The target is a CBM6 domain-containing protein from Eubacteriales.

Target sequence: MFYSGGTPELFACNKINRKEKDRRILNTKINSIGKTARFYAAGKFYVPGSSGNYSGLAIGETAWNNIVGVQFVGATDYKHYYTFPEGTYLVNINLFANLEASTSNVLGVALKIEVDDKAIANPWFRMIDSYQSIFYPVIISGSKLKVTMYSGKTIEIVNNANLSYIDFMRLN

Starting minibinder sequence: DSDSDDDETDEQIIKIAEQLSKIIKPFAKQIQNPDYDKEFKEQMLRIIRVLKSIQRELLQDLLS

Folding the sequences together gives this model.
């Protein structure tokens, strides 16, 4: 009688390996999923009005950081970015913006969301008040995020950890 | 003791699931707001689906 290619010892070893793998997967999930980090604008800054150029956002002060390896990287060309462990994240972008006092007109503003140097979103918003919140949630997968902003007129980003921030939640 | 470790694991799973619900609820409410455009509402729905999927997977680990 031929055996099917599995011995009792081999089956037991495979079962042990599956249980250890299942436990490692669960431990990884509970040690990473749901952890958050928030960066905010510690000082007010301006997005200069332009005819097509996107400006970086100086949103780099840490409010809290419970995701090991998430960091803000400042750049001399105002193209600030964030680096983080390869993964999937919910990113919330909230900006509290003020138009210059000389105009309270309807204004188009836009964000550009780049992950690993590729644009994944380019949402547009209307500003119709002097002070207005701009909120954009997005799920990203990668290890580098750059958020830039276009505005047809110069706008001020108000400095406050609860008003002008970019936060991350680890999803895997 | 392994029983104590299992209780702590279960508590952490429940905490994560509750955290996800606290994020899902506001997004679900915003989908019902008529002032948001269709594209933004569809993005909220996609986010909700991802978060609910993660929550479901974690709760299955709790039940097993």
């Amino acid at each position: 009688m031929f055996y099917s290619g599995g011995t009792p010892e081999l089956f037991a070893c495979n079962k042990i390996n599956r249980k250890e793998k299942d436990r490692r997967i669960l431990n990884t999930k509970i040690n990473s999923i749901g952890k958050t980090a928030r960066f905010y604008a510690a000082g007010k800054f301006y997005v200069p009005g332009s005819s097509g150029n996107y400006s970086g956002l100086a949103i780099g002060e840490t409010a809290w950081n419970n995701i090991v390896g998430v960091q803000f990287v400042g750049a001399t060309d105002y193209k600030h970015y964030y680096t983080f462990p390869e993964g999937t994240y919910l990113v919330n972008i909230n900006l509290f913006a003020n138009l210059e006092a000389s105009t309270s007109n309807v204004l188009g503003v836009a964000l550009k969301i780049e992950v690993d140097d590729k644009a994944i979103a380019n949402p547009w918003f209307r500003m119709i008040d002097s002070y207005q919140s701009i909120f954009y949630p997005v799920i990203i997968s990668g290890s580098k995020l750059k958020v830039t902003m276009y505005s047809g007129k110069t706008i001020e980003i108000v400095n406050n950890a609860n008003l002008s921030y970019i936060d991350f939640m680890r999803l895997n | 003791d392994s029983d104590s470790d299992d209780d702590e694991t279960d508590e952490q799973i429940i905490k994560i699931a509750e955290q996800l619900s606290k994020i899902i609820k506001p997004f679900a409410k915003q989908i019902q707001n008529p002032d948001y455009d269709k594209e933004f509402k569809e993005q909220m729905l996609r986010i909700i689906r991802v978060l609910k999927s993660i929550q479901r997977e974690l709760l299955q680990d709790l039940l097993s």

Every structure described here is a computed model of binder and target, and every binding outcome is a prediction rather than a measurement.

What does Q60A, in the binder's second helix, do to the starting design? The variant is expected to bind about as well as before. Neither glutamine nor alanine makes a lasting contact with the target here, so there is probably little to lose. The starting design remains the template, the best design so far, on which each new change is made.

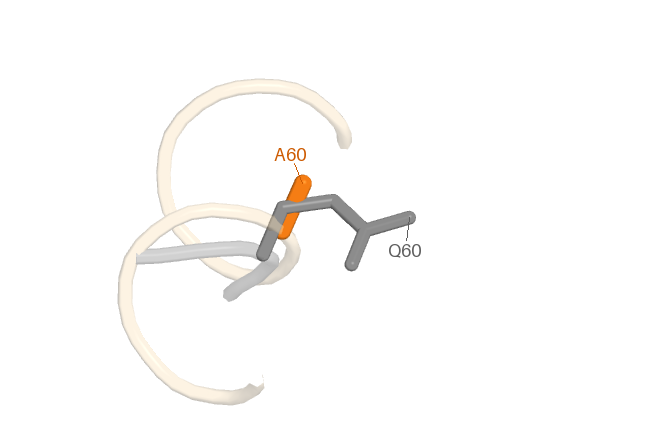
Q60A is shown with the old side chain in gray and the new one in orange; target residues, blue in the close-ups, are too distant to appear here. Only one of the repeated predictions is pictured each time, with dashes for its possible hydrogen bonds; the text goes by what most predictions agree on, which may be fewer bonds.

How does L58I, also in the second helix, compare with the template? It is expected to be a weaker binder and is set aside. Binder Leu58 rests against target Lys29 and Ile33, whereas isoleucine only grazes Ile33. Binder Thr9 gains a hydrogen bond to target Asn27, but binder Asp61 loses its salt bridge to Lys29. Isoleucine branches closer to the backbone than leucine, which may leave it poorly shaped to reach this patch.

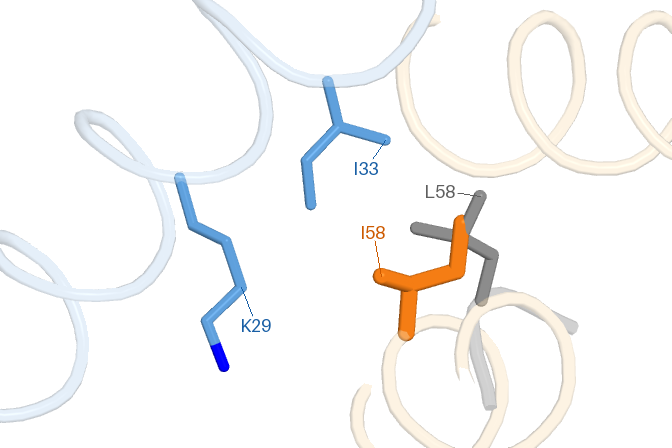
L58I is shown with target Lys29 and Ile33.

What happens with F40I, near the other end of the second helix? A weaker binder is expected, so Phe40 stays. Its ring lies against target Pro137, while isoleucine meets target Phe125 instead, and binder Met44 picks up target Phe135. Aromatic rings pair well with proline, and the new contacts apparently do not replace that pairing.

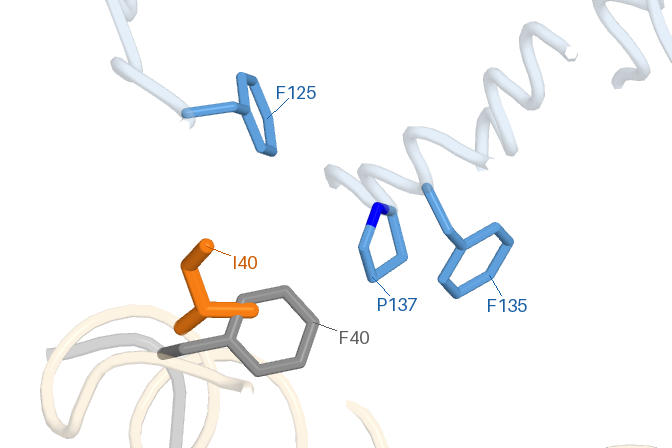
F40I is shown with target Phe125, Phe135 and Pro137.

How does the first helix respond to I16D? This variant is expected to be a far weaker binder and is dropped. Binder Ile16 sits against target Ile30 and Ile33, but with aspartate the binder cannot be placed reliably, so its new contacts are unknown. A likely cause is the cost of stripping water from a charged group to press it against nonpolar side chains.

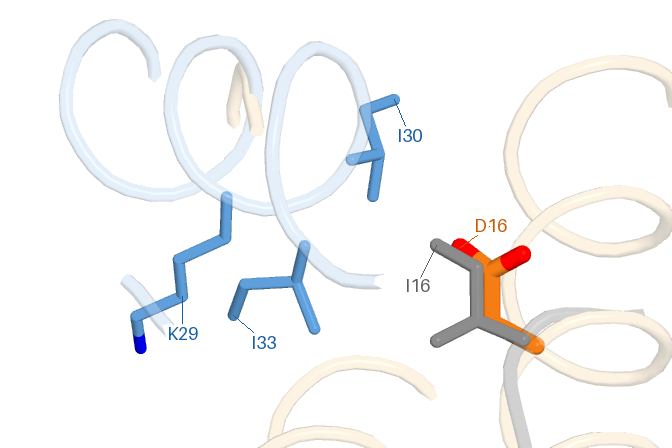
I16D is laid onto the template's pose, beside target Lys29, Ile30 and Ile33.

What is the effect of M44A, in the second helix? The expected result is a much weaker binder, and the template keeps Met44. Its long, flexible side chain reaches target Pro137, while alanine holds no consistent contact. The change probably leaves a gap in the nonpolar packing around the proline.

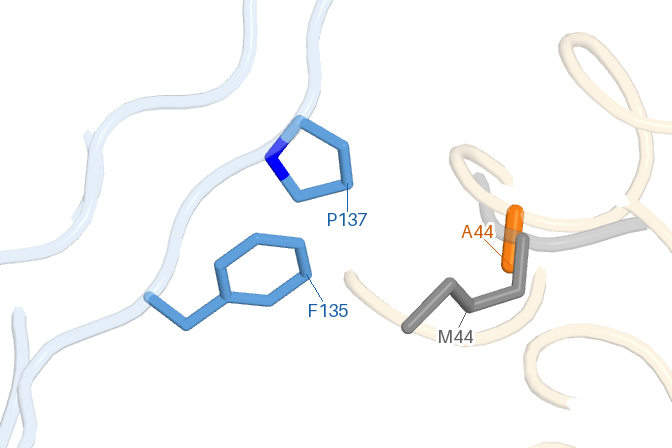
M44A is shown with target Phe135 and Pro137.

How does Q12L fare in the first helix? It is expected to give a weaker binder and is not kept. Binder Gln12 only brushes target Ile30, and leucine settles against it more fully. That looks like a good hydrophobic match, so the contacts do not explain the result.

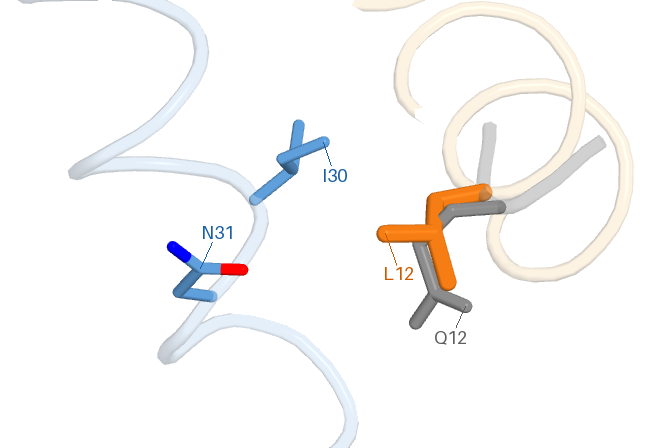
Q12L is shown with target Ile30 and Asn31.

What comes of I54L, in the second helix? Predicted binding is about the same, and the template stands. Both side chains contact target Ile33 and Leu171, although the binder shifts its position. Binder Thr9 gains a hydrogen bond to target Asn27 and contact with Ile30, binder Asp10 forms a salt bridge with target Arg23, and binder Leu58 leaves target Lys29. The site seems to accept either hydrophobic shape with some rearrangement.

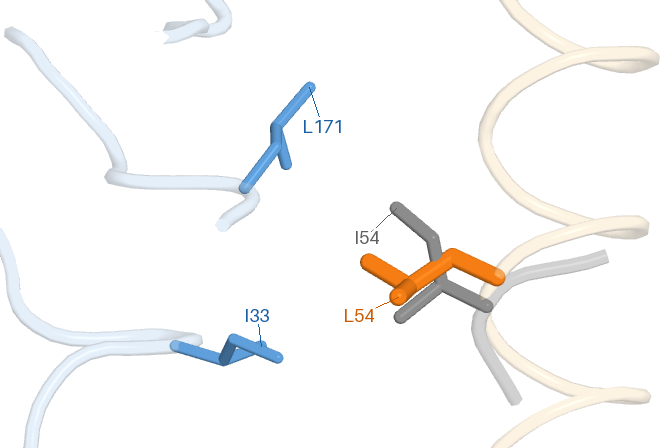
I54L is shown with target Ile33 and Leu171.

Where does L58A, a turn farther along that helix, leave the design? The variant is expected to be a far weaker binder, so Leu58 is retained. Leucine covers target Lys29 and Ile33, whereas the alanine variant yields no trustworthy arrangement of the complex. Together with L58I, this suggests that the position needs both the reach and the shape of leucine.

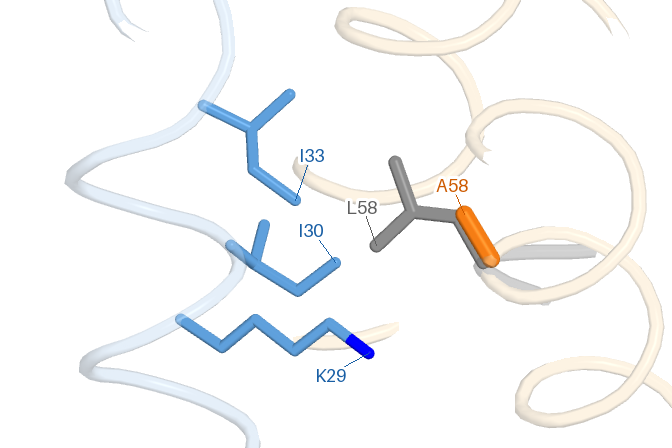
L58A is shown with target Lys29, Ile30 and Ile33.

What does D61N do near the end of the second helix? This variant is expected to be a stronger binder and becomes the template. Binder Asp61 contacts target Leu26 and forms a salt bridge with Lys29, and asparagine keeps only the Leu26 contact. Binder Leu58 also loses Lys29, while binder Thr9 gains a hydrogen bond to target Asn27. A neutral amide may be easier to hold against leucine than a charge is, though the contacts alone do not settle the reason.

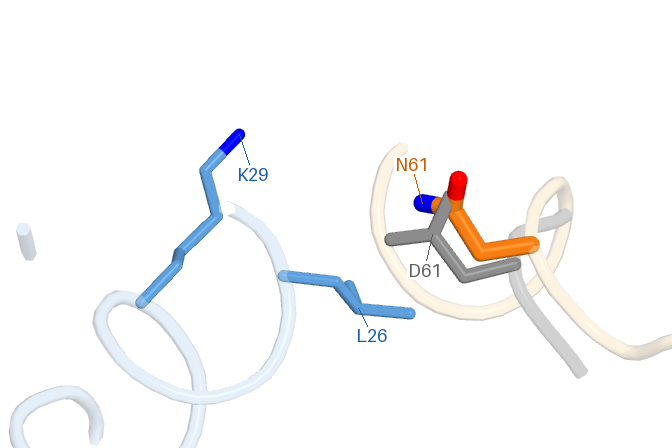
D61N is shown with target Leu26 and Lys29.

With Asn61 in place, how does I47A in the middle of the second helix perform? It is expected to be a weaker binder, and Ile47 stays. Isoleucine spans target Leu90, Pro137 and Ile139, but alanine reaches only Ile139. Binder Ile23 and Met44 gain contacts with Leu90 and Pro137, respectively, apparently without making up for the missing bulk over these strands.

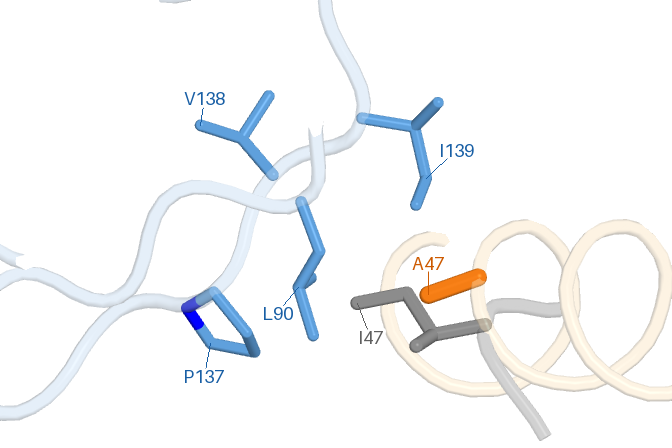
I47A is shown with target Leu90, Pro137, Val138 and Ile139.

What about D5E, at the start of the first helix? Binding is expected to stay much the same, so the template keeps Asp5. Neither residue engages the target steadily, which fits the lack of effect from lengthening the side chain while preserving its charge.

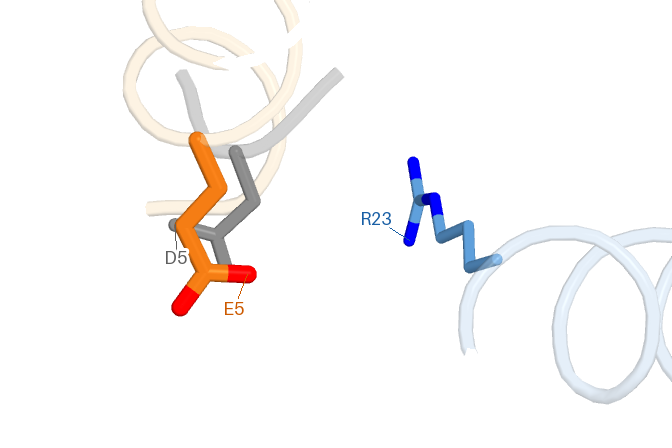
D5E is shown with target Arg23.

How does the second helix take L58K? A far weaker binder is expected, and the change is discarded. In this template Leu58 lies against target Ile33. Lysine instead hydrogen-bonds to the backbone of target Asn31, and the binder moves. Binder Gln19 and Lys22 meet target Trp64, and Gln19 bonds to target Asn66. Meanwhile binder Asp6 loses its salt bridge to target Arg23, and binder Thr9 loses target Leu26 and Asn27. Length alone seems insufficient at position 58, where leucine's branched, nonpolar tip probably matters.

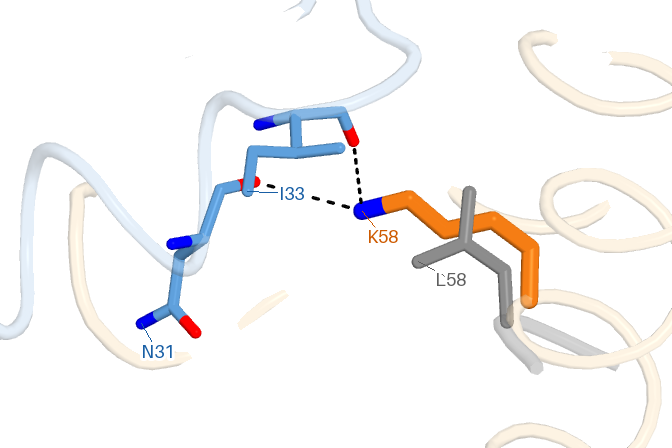
L58K is shown with target Asn31 and Ile33, with the old binder laid onto the new pose.

What follows from Q43Y, in the second helix? The variant is expected to be a weaker binder and is left behind. Binder Gln43 hydrogen-bonds to the backbone of target Pro137. Tyrosine does too, while also bonding to target Tyr136 and leaning on both residues. However, binder Gln19 loses its backbone hydrogen bond and packing with target Gly34, and binder Ile47 loses target Leu90. Accommodating the ring may cost more elsewhere than it gains locally.

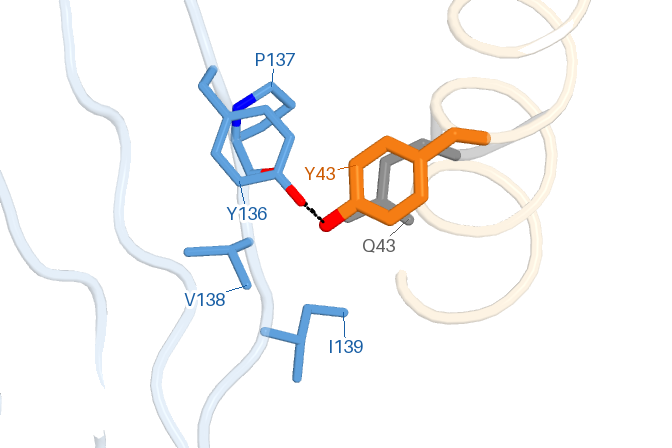
Q43Y is shown with target Tyr136, Pro137, Val138 and Ile139.

How does D5W, in the first helix, compare? It is expected to be a binder of similar strength, leaving the template as it is. Binder Asp5 has no stable partner, while tryptophan lies against target Arg23, and binder Thr9 loses its hydrogen bond to target Asn27. These effects may cancel, or each may simply be small.

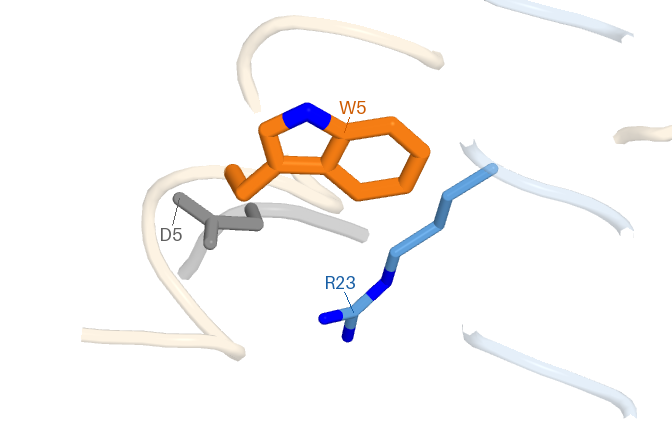
D5W is shown with target Arg23.

What does T9I bring, a turn farther into the first helix? It is expected to make a stronger binder and joins D61N in the template. Binder Thr9 touches target Leu26 and Ile30 and hydrogen-bonds to Asn27. Isoleucine gives up that bond but fits against all of these residues, plus target Arg18 and Arg23. Binder Asp6 also gains packing and backbone hydrogen bonds with Arg18. The larger nonpolar side chain probably fills the site better, since even arginine offers a hydrocarbon stalk to lean on.

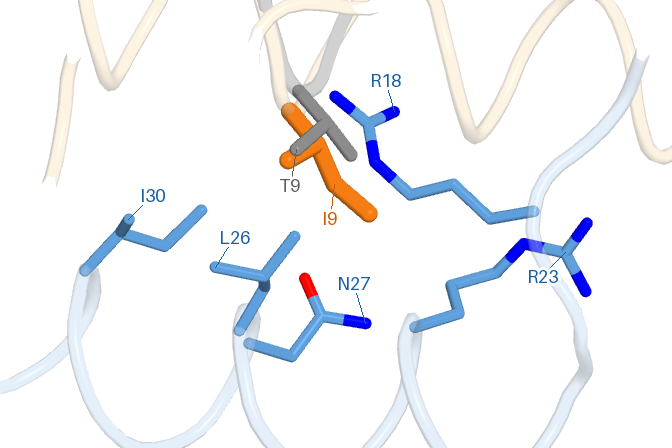
T9I is shown with target Arg18, Arg23, Leu26, Asn27 and Ile30.

How does D5E behave now that the template carries Ile9? Expected binding is essentially unchanged, and the change is not adopted. Binder Asp5 only skims target Arg23, whereas glutamate rests against it and forms a salt bridge. The pair may be too exposed to water to add much, consistent with the other variants at this position.

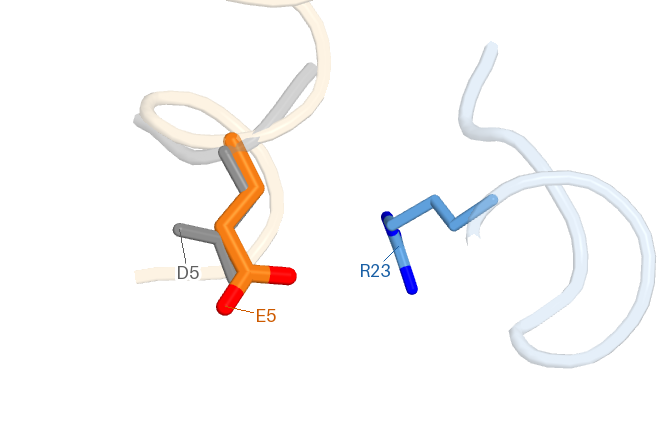
D5E is shown on the Ile9 template with target Arg23.

The best design overall carries T9I and D61N. It is expected to be a stronger binder than the starting design, and its interface is modeled with confidence.

Final sequence: DSDSDDDEIDEQIIKIAEQLSKIIKPFAKQIQNPDYDKEFKEQMLRIIRVLKSIQRELLQNLLS

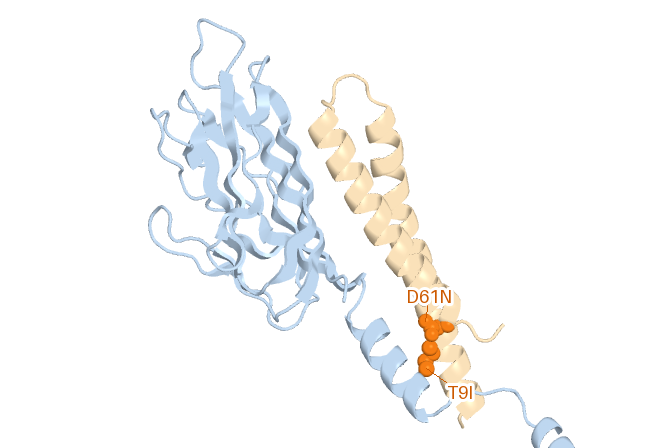
The whole final complex is shown with the target in pale blue, the binder in pale orange, and the changed side chains, Ile9 and Asn61, as orange spheres.

For this target, the predictions favor well-fitted nonpolar side chains on two surfaces. The first, around target Leu26, Ile30 and Ile33, takes isoleucine at binder positions 9 and 16, leucine at 58, and neutral asparagine over aspartate at 61. Binder position 54, next to target Leu171, accepts isoleucine or leucine. The second, the strands bearing target Leu90, Pro137 and Ile139, favors an aromatic ring at binder position 40 and a bulky aliphatic side chain at 47. Methionine is strongly preferred to alanine at 44, although its Pro137 contact does not appear in every model, including the final one.

Polar contacts accompany this packing in the final model. Binder Gln19 and Gln43 hydrogen-bond to the target backbone, binder Asp6 and Asp10 pair with target Arg18, and binder Glu57 pairs with target Lys29. Of these binder positions only 43 is varied, and there glutamine is favored over tyrosine.

The predictions argue against placing a charge at binder position 16 or 58, trimming 44, 47 or 58 to alanine, or using isoleucine at 40 or 58, while the changes tried at 5 and 60 make little difference. Added contact is not enough by itself: leucine at 12 and tyrosine at 43 both touch the target more fully, yet each is expected to give a weaker binder.